A surface rich in methionine and other hydrophobic side chains, interspersed with glutamates and exposed backbone, poses a double problem: a binder has to cover the nonpolar parts without leaving polar groups stranded. The site studied here, on the chemotaxis protein CheX from an unclassified Ammoniphilus, was such a surface, built from helices and loops. All structures and binding effects below were estimated by modeling, and none was tested experimentally.

Target sequence: MDEKIAPIIEGTLESISTIIPLPVSFQSPTWFKAPVHQKELGVLVSLTGDLHIRFILDGKMDTLCKLGESMFGMQLDNQMLESFAGELGNMIVGNLSTYLAGRGYVIDITPPTVMVGETKLYGFDQAVSIPFEMETIGQLNMVIIIDKD

Starting antibody Fv: VH: DVQLQESGPSLVKPSQTLSLTCSVTGDSNKIHNLSWIRKFPGNRLEYMGFVMGRFLTMYNPSLKSRISITRDTSKNQYYLDLNSVTTEDTATYYCANGGYSYWGQGTLVTVSA VL: DIVLTQSPATLSVTPGNSVSLSCRASQSIGDSVHWYQQKSHESPRLLIKYGNPRISGIPSRFSGSGSGTDFTLSINSVETEDFGMYFCQQVYHFAQTFGGGTKLEIK

Computed backbone of the complex, before any changes:
């Protein structure tokens, strides 16, 4: 097992708990092989530099809508929902990147890519899936793909 | 607990830019988006806009291109800039989190020659 | 813009009695309404939140009801600390709008 994955997983859990302003419960991380099957709405954000990691925040549109309504205090239309999802992914990975930079990594974060509709993502050997639950809101999934050099 | 506090000038001349700061203290890690709301004389409230994170901003169309809302994460501060003010911009200005559970105390800004 | 009309403009009540405050929207907004209390020289205080009617620290004597265009804030057994201004806010479409307010005062 690559020893660098554990602090990335731990940092990701802490970042999600920090960014999302409600209680979050995590399921155990699960390894899986390509493809990532994103069903409705997903956000791809990457770290580059000393680390090459892709993050995919995946979930139902209804769940993301409920979360956005909780955070903004208003109903979201589709365009606002897509912008919210992108910024949510950017905030989670951005917070994690700050944590990693404080530990001596020289890394950059890519702009978020919002994927609308059913999508399969290939181009990796293994990924980690971390489902998380927000009471009254629903479940989202964070996928972590560590790219080999 | 989270505390919000507005600061800035209490008097601004017409045609100038009104600039306010919202400082977040306490459990600031829980504030990721912030709204500005103002209350005119006569108790009329107006939602001005918000910022979330780095890239997501939305502004009331009534303020068009006069408004800018920004954030400095290193200082836990949010900023409101309102350009080309007139006496009709005289109001008490509030900052509030996105869920509206935390509000600043408000700051009265008078626009007068 | 979605216009919210609050009525009455002023409501006088003896402590211990119950009241209802009305907010009417110019179009259907589902149940997308927030309610605020604002006392003199204070900031607004969120009482009722769309989609989440129980807010920690808000007395249970406050309740919200309604959908579509007609919304009501109810205060059961009004207490002396309840006097002040009450505002409704639509949270259905950006930019959110507020009602003109109802002043609750002692009879």
């Amino acid at each position: 097992m690559d020893e660098k994955i554990a602090p990335i997983i731990e940092g990701t859990l802490e970042s999600i708990s920090t960014i999302i302003p409600l209680p979050v419960s995590f399921q155990s991380p699960t390894w899986f092989k390509a493809p990532v099957h994103q069903k409705e709405l997903g956000v791809l954000v990457s770290l580059t530099g000393d680390l090459h990691i892709r993050f995919i925040l995946d979930g139902k549109m209804d769940t993301l809508c409920k979360l956005g309504e909780s955070m903004f205090g208003m109903q979201l239309d589709n365009q606002m929902l897509e912008s919210f999802a992108g910024e949510l992914g950017n905030m989670i990975v951005g917070n994690l990147s700050t944590y990693l930079a404080g530990r001596g990594y020289v890394i950059d974060i890519t702009p978020p890519t919002v994927m609308v509709g059913e999508t399969k993502l290939y181009g990796f050997d293994q990924a980690v899936s971390i489902p998380f639950e927000m009471e009254t809101i629903g479940q989202l999934n964070m996928v972590i793909i560590i790219d080999k050099d | 607990d989270v505390q919000l506090q507005e600061s800035g000038p209490s008097l601004v001349k017409p045609s100038q830019t009104l600039s306010l700061t919202c400082s977040v203290t306490g459990d600031s890690n829980k504030i990721h988006n912030l709204s500005w709301i103002r209350k005119f004389p006569g108790n009329r409230l107006e939602y001005m806009g918000f910022v979330m994170g780095r890239f997501l901003t939305m502004y009331n169309p009534s303020l068009k291109s006069r408004i800018s809302i920004t954030r400095d994460t290193s200082k836990n501060q949010y900023y409101l800039d309102l350009n080309s003010v007139t006496t009709e911009d005289t109001a008490t200005y509030y900052c509030a989190n996105g869920g509206y559970s935390y509000w600043g105390q408000g700051t009265l800004v008078t626009v007068s020659a | 813009d979605i216009v919210l009309t609050q009525s009455p403009a002023t409501l006088s009540v003896t402590p211990g009695n119950s009241v209802s405050l009305s907010c009417r929207a110019s179009q259907s907004i589902g149940d997308s309404v927030h309610w605020y209390q604002q006392k003199s020289h204070e900031s607004p205080r969120l009482l009722i939140k769309y989609g989440n009617p129980r807010i920690s620290g808000i007395p249970s004597r406050f309740s919200g009801s309604g959908s579509g265009t007609d919304f009501t804030l109810s205060i059961n057994s009004v207490e002396t600390e309840d006097f002040g201004m009450y505002f409704c806010q639509q949270v259905y479409h950006f930019a959110q709008t507020f009602g003109g307010g109802t002043k609750l005062e002692i009879k």

Binder residues are marked HC (heavy chain) or LC (light chain) and numbered sequentially along each chain; unmarked residues belong to the target. Each mutant was compared with the baseline, the best design up to that point.

## Mutant 1: HC 33 and 99, LC 50

HC N33D, HC G99R and LC Y50R came together. HC Asn33 had hydrogen-bonded to the Met71 backbone, while HC Gly99 grazed Ser70 and Met71, and LC Tyr50 grazed Glu69. For predicted binding, the combination was very harmful. No reliable pose emerged, so the cause stayed unclear.

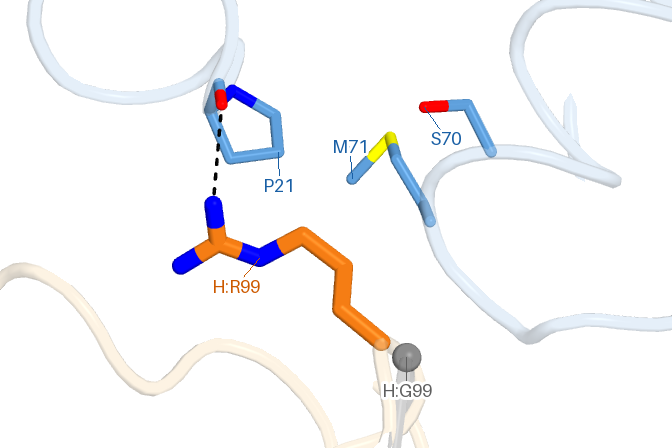
HC G99R near Pro21, Ser70 and Met71, with the old side chain gray, the new one orange and target residues blue. The close-ups each come from a single predicted structure, whose polar contacts are dashed; the text counts only contacts that most of the models share.

## Mutant 2: HC 50 and 55, LC 92

HC F50Y, HC F55N and LC Y92W replaced aromatics that had rested on Phe72, on Glu87 and Asn90, and on Gln75, respectively. Carrying them, the binder was severely impaired in modeled binding. Its placement was uncertain, and no single edit could be blamed.

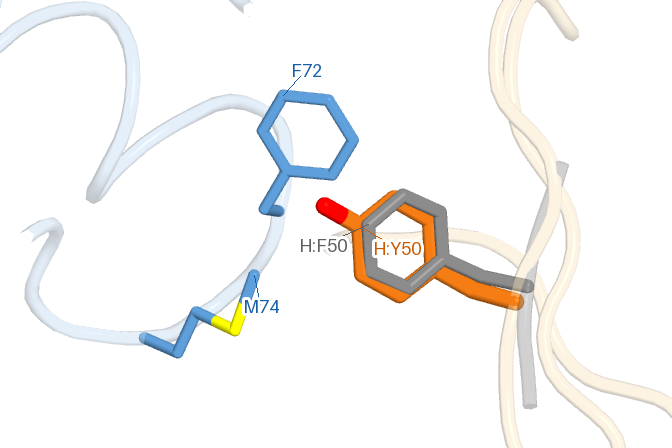
HC F50Y beside Phe72 and Met74.

## Mutant 3: HC 55

HC F55L removed the CDR-H2 ring lying against Glu87 and Asn90. Predicted affinity declined from the baseline. The leucine touched Glu87 and Pro112 and made a backbone hydrogen bond to Glu87, but lost Asn90. A flat ring probably covered this surface better than a branched chain.

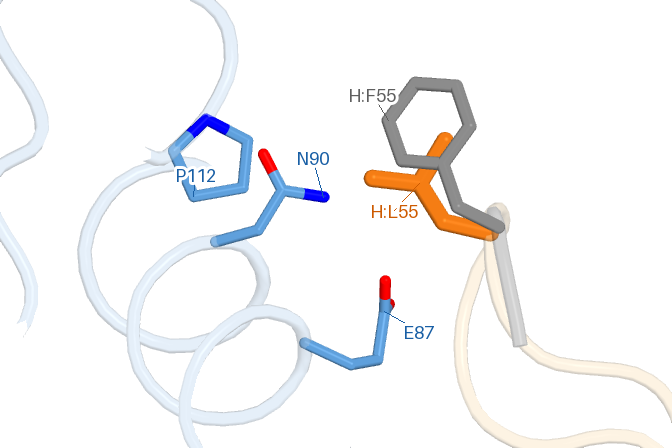
HC F55L with Glu87, Asn90 and Pro112.

## Mutant 4: HC 53 and 56, LC 94

This mutant combined HC G53S, HC L56I and LC F94N. HC Gly53 had skimmed Glu87 and Met91, HC Leu56 had contacted Phe72, Ser83 and Glu87, and LC Phe94 had covered Met74. The variant was expected to bind far less strongly. No dependable complex formed; crowding in CDR-H2 and lost cover over Met74 were both possible causes.

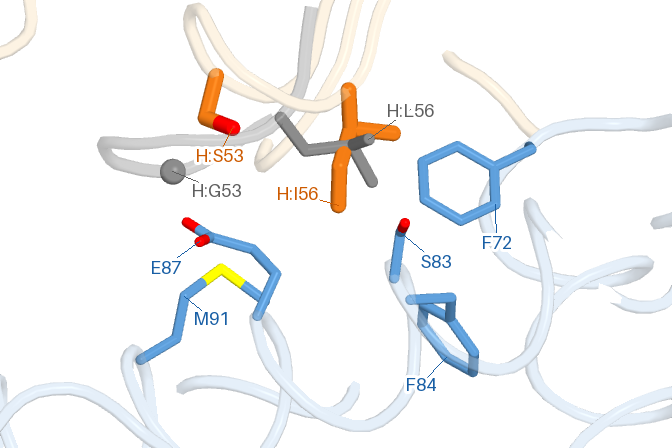
HC L56I and HC G53S near Phe72, Phe84, Glu87 and Met91.

## Mutant 5: LC 34, 50 and 96

LC H34Y and LC Y50R changed residues at the fringes of Gly73 and Glu69, and LC Q96L changed one against Met74. Computed binding strength shrank. Yet LC Tyr34 packed against Gly73, LC Arg50 formed a salt bridge with Glu69, and LC Leu96 still met Met74. These contacts did not explain the loss.

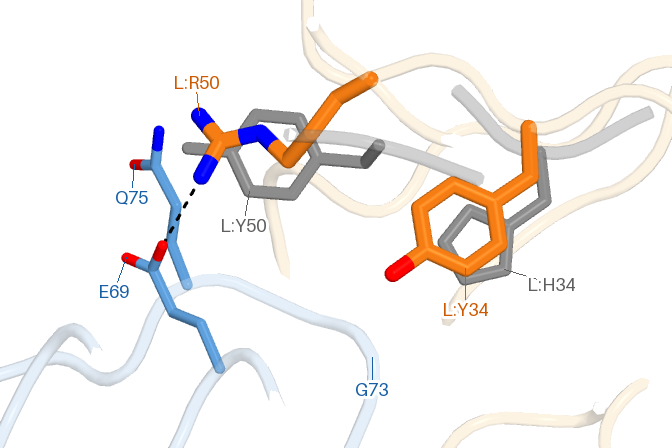
LC Y50R and LC H34Y with Glu69, Gly73 and Gln75.

## Mutant 6: HC 55 and 56

HC F55Y altered the ring on Glu87 and Asn90, and HC L56F the leucine on Phe72, Ser83 and Glu87. For predicted binding, the pair was beneficial, and both entered the baseline. HC Tyr55 added Pro111, Pro112 and a backbone hydrogen bond to Glu87, while HC Phe56 extended to Met80 and Phe84. Broader nonpolar burial probably helped, though the edits shared the credit.

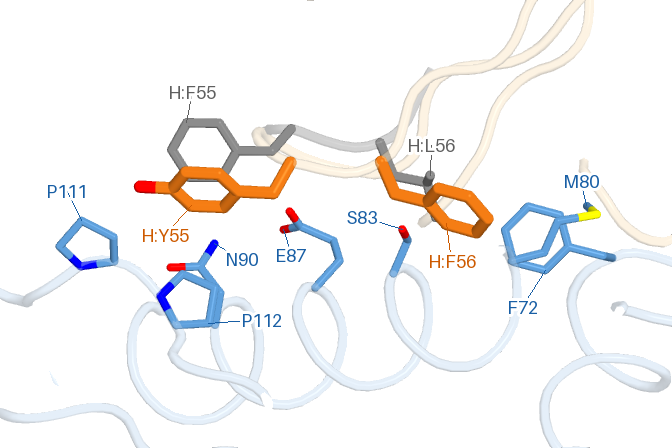
HC L56F and HC F55Y with Phe72, Met80, Glu87, Pro111 and Pro112.

## Mutant 7: HC 50 and 54

HC F50M replaced a ring now touching Phe72 and Met80, and HC R54G an arginine that bonded to Glu87 through its backbone. With these edits, modeled binding was greatly impaired. HC Gly54 kept that bond, but HC Met50 lost Met80, and HC Tyr55 lost Asn90 and its own bond to Glu87. Thinner packing or a looser loop could have been responsible.

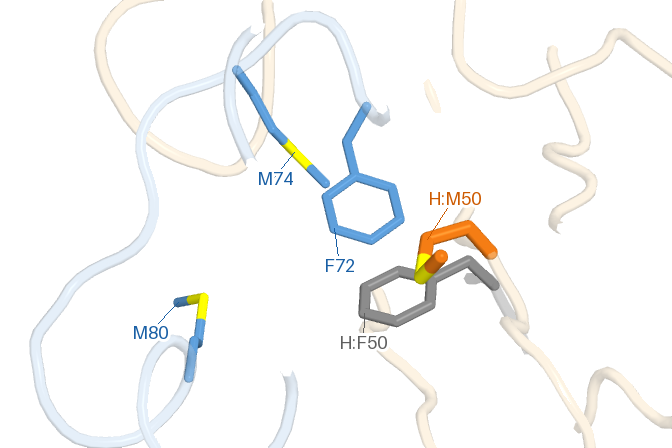
HC F50M with Phe72, Met74 and Met80.

## Mutant 8: HC 52 and 54

HC M52F enlarged the residue set among Phe72, Phe84, Glu87 and Met91, while HC R54E reversed the charge of the backbone partner of Glu87. Predicted affinity showed no real departure from the baseline, so neither was kept. HC Phe52 gained Met71, but HC Asn33 lost its hydrogen bond to that residue, perhaps offsetting the gain.

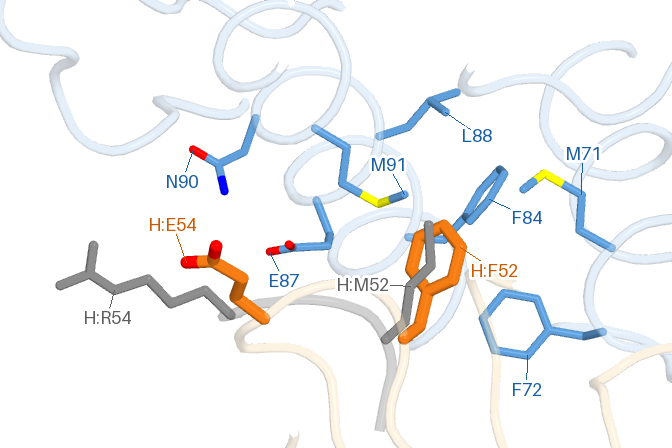
HC M52F and HC R54E near Met71, Phe72, Phe84, Glu87 and Met91.

## Mutant 9: HC 33, LC 50 and 91

The edits were HC N33G, LC Y50L and LC V91T. HC Asn33 had engaged the Met71 backbone and Phe72, LC Tyr50 Glu69 and the Met74 backbone, and LC Val91 Met74 and the Gln75 backbone. The variant was predicted to bind less strongly. HC Gly33 and LC Leu50 made no lasting contact, and LC Thr91 traded Met74 for Gly73. Lost backbone anchoring plausibly contributed.

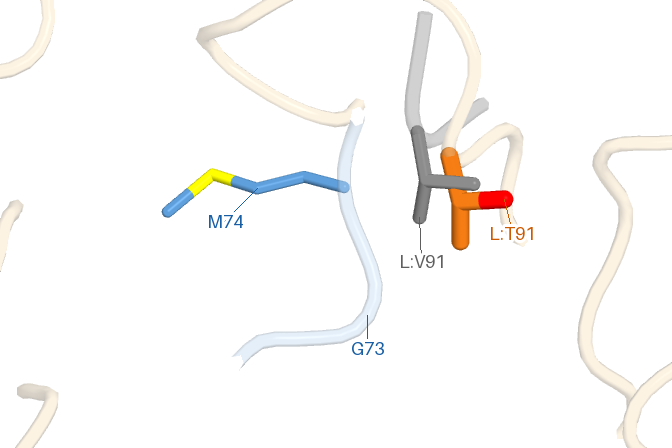
LC V91T beside Gly73 and Met74.

## Mutant 10: HC 52

HC M52K put a charge where methionine had nestled against Phe72, Phe84, Glu87 and Met91. Expected binding strength shrank sharply, and the model found no credible pose. Despite nearby Glu87, burying lysine in this largely nonpolar pocket probably cost too much desolvation.

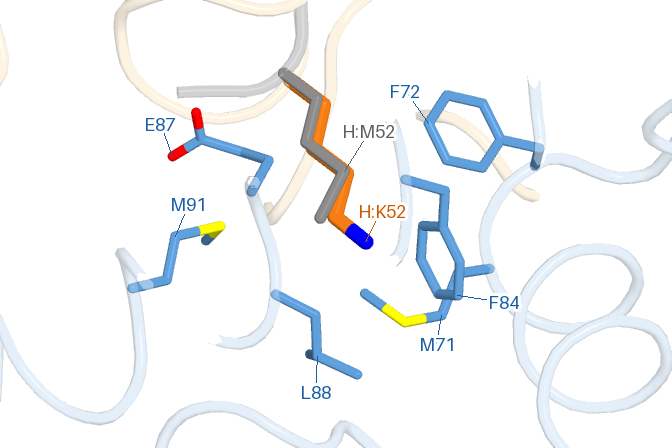
HC M52K laid onto the earlier pose, among Phe72, Phe84, Glu87 and Met91.

## Mutant 11: HC 54

HC R54E alone replaced the arginine whose backbone bonded to Glu87. For predicted binding, it was inconsequential and was not retained. The glutamate preserved that bond and added one to Asn90. Charge apparently mattered little here, which also suggested that HC M52F had been roughly neutral in mutant 8.

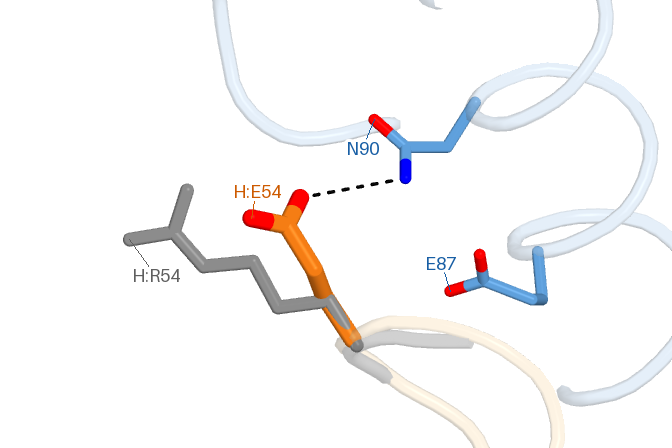
HC R54E with Glu87 and Asn90.

## Mutant 12: HC 56

HC F56N exchanged the ring spanning Phe72, Met80, Ser83, Phe84 and Glu87 for an amide. Carrying it, the binder was heavily impaired in computed binding and had no trustworthy pose. A small polar group presumably could not cover this hydrophobic patch.

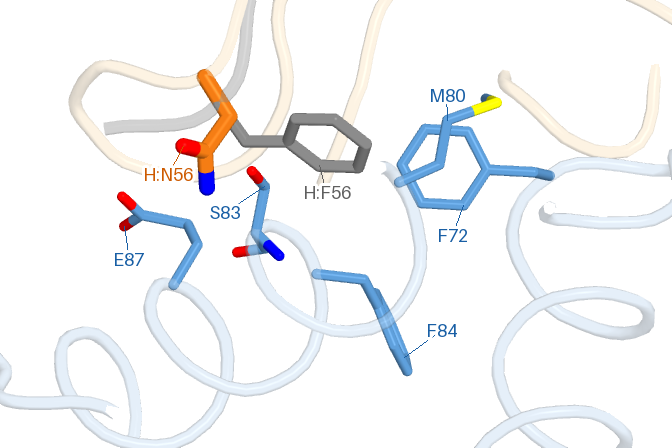
HC F56N laid onto the earlier pose, near Phe72, Met80 and Phe84.

## Mutant 13: HC 54, LC 91

HC R54D changed the backbone partner of Glu87, and LC V91R the valine that touched Met74 and paired with the Gln75 backbone. Predicted affinity fell steeply from the baseline. Both backbone bonds survived, and LC Arg91 even bonded to the Phe72 and Gly73 backbones. Burying its charge was one possible cost, but aspartate was never tested alone.

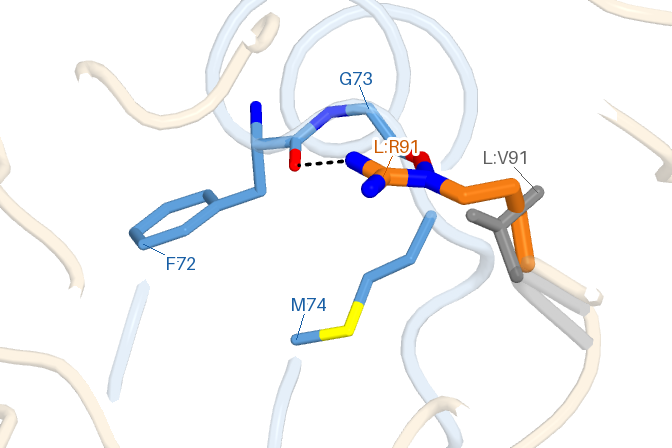
LC V91R with Phe72, Gly73 and Met74.

## Mutant 14: LC 96

LC Q96V replaced the CDR-L3 glutamine resting on Met74. The variant was expected to bind more strongly and became the baseline. Valine kept the same partner, probably offering a nonpolar surface without an amide to desolvate. Leucine here had belonged to a weaker mutant, but two other edits obscured its effect.

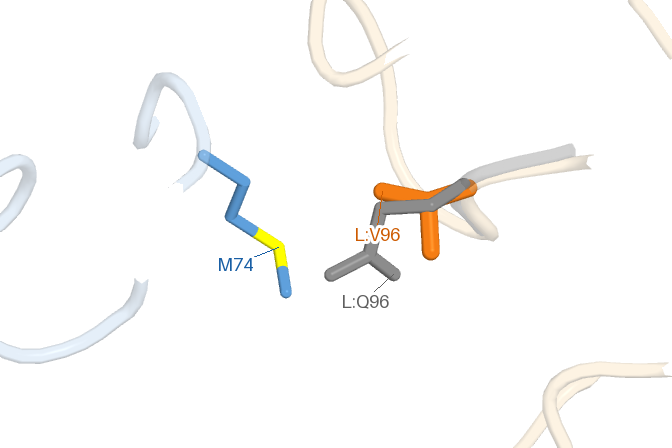
LC Q96V against Met74.

## Mutant 15: HC 56, LC 32

HC F56Y added a hydroxyl to the ring on Phe72, Met80 and Phe84, and LC S32A removed one that bonded to Gln75. Modeled binding strength dropped greatly. HC Tyr56 gained a bond to the Met80 backbone, but LC Ala32 only brushed Gln75, and HC Tyr55 left Pro111 and Pro112. Either edit might have done the damage.

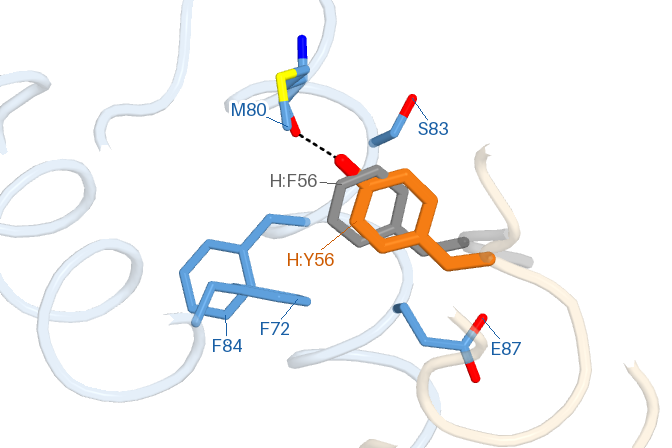
HC F56Y with Phe72, Met80, Ser83, Phe84 and Glu87.

## Mutant 16: HC 31 and 52, LC 92

HC I31Y, HC M52F and LC Y92D came together. HC Ile31 had lacked a stable contact, HC Met52 had faced Phe72, Phe84, Glu87 and Met91, and LC Tyr92 had lain on Gln75. For predicted binding, the set was beneficial, and all were carried forward. HC Tyr31 reached Pro21, HC Phe52 added Met71 and Leu88, and LC Asp92 scarcely met Gln75. Wider hydrophobic coverage probably helped, though no edit was isolated.

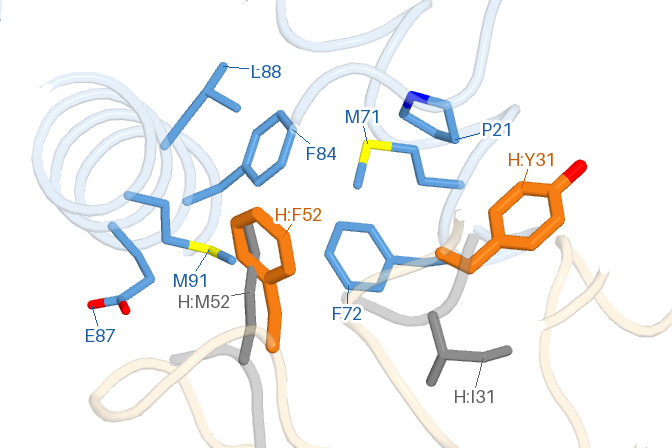
HC M52F and HC I31Y with Pro21, Met71, Phe72, Leu88 and Met91.

## Mutant 17: HC 52

HC F52N removed the ring surrounded by Met71, Phe72, Phe84, Glu87, Leu88 and Met91. Carrying it, the binder was drastically impaired in predicted binding, with no convincing pose. Like the lysine result, this suggested that the pocket needed nonpolar bulk.

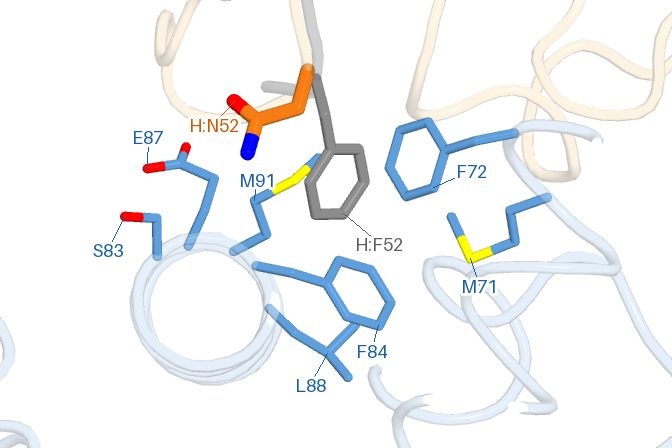
HC F52N laid onto the earlier pose, among Met71, Phe72, Phe84, Leu88 and Met91.

## What the predictions favored

The best design was mutant 16, carrying HC I31Y, HC M52F, HC F55Y, HC L56F, LC Y92D and LC Q96V. Its interface was modeled with confidence, and its predicted binding far exceeded that of the start.

Final sequences: VH: DVQLQESGPSLVKPSQTLSLTCSVTGDSNKYHNLSWIRKFPGNRLEYMGFVFGRYFTMYNPSLKSRISITRDTSKNQYYLDLNSVTTEDTATYYCANGGYSYWGQGTLVTVSA VL: DIVLTQSPATLSVTPGNSVSLSCRASQSIGDSVHWYQQKSHESPRLLIKYGNPRISGIPSRFSGSGSGTDFTLSINSVETEDFGMYFCQQVDHFAVTFGGGTKLEIK

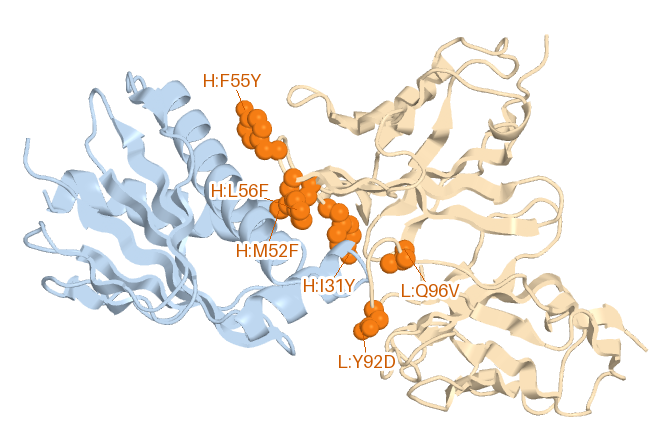
The final complex, target pale blue and binder pale orange, with side chains that differ from the start as orange spheres.

Above all, the predictions favored nonpolar cover for the patch around Phe72, Met80, Phe84 and Met91: methionine or phenylalanine at HC 52 and phenylalanine at HC 56, flanked by HC Phe50. They preferred an aromatic ring at HC 55 over Glu87, and valine over glutamine at LC 96 against Met74, alongside LC Val91 and LC Phe94. HC Tyr31 on Pro21 and the backbone bonds from HC Asn33, LC Tyr50 and LC Val91 belonged to the favored interface, though their individual worth was unresolved. HC 54 accepted arginine or glutamate.

The clearest things to avoid were lysine or asparagine at HC 52, asparagine at HC 56 and leucine at HC 55. An added salt bridge or hydrogen bond did not by itself ensure better predicted binding.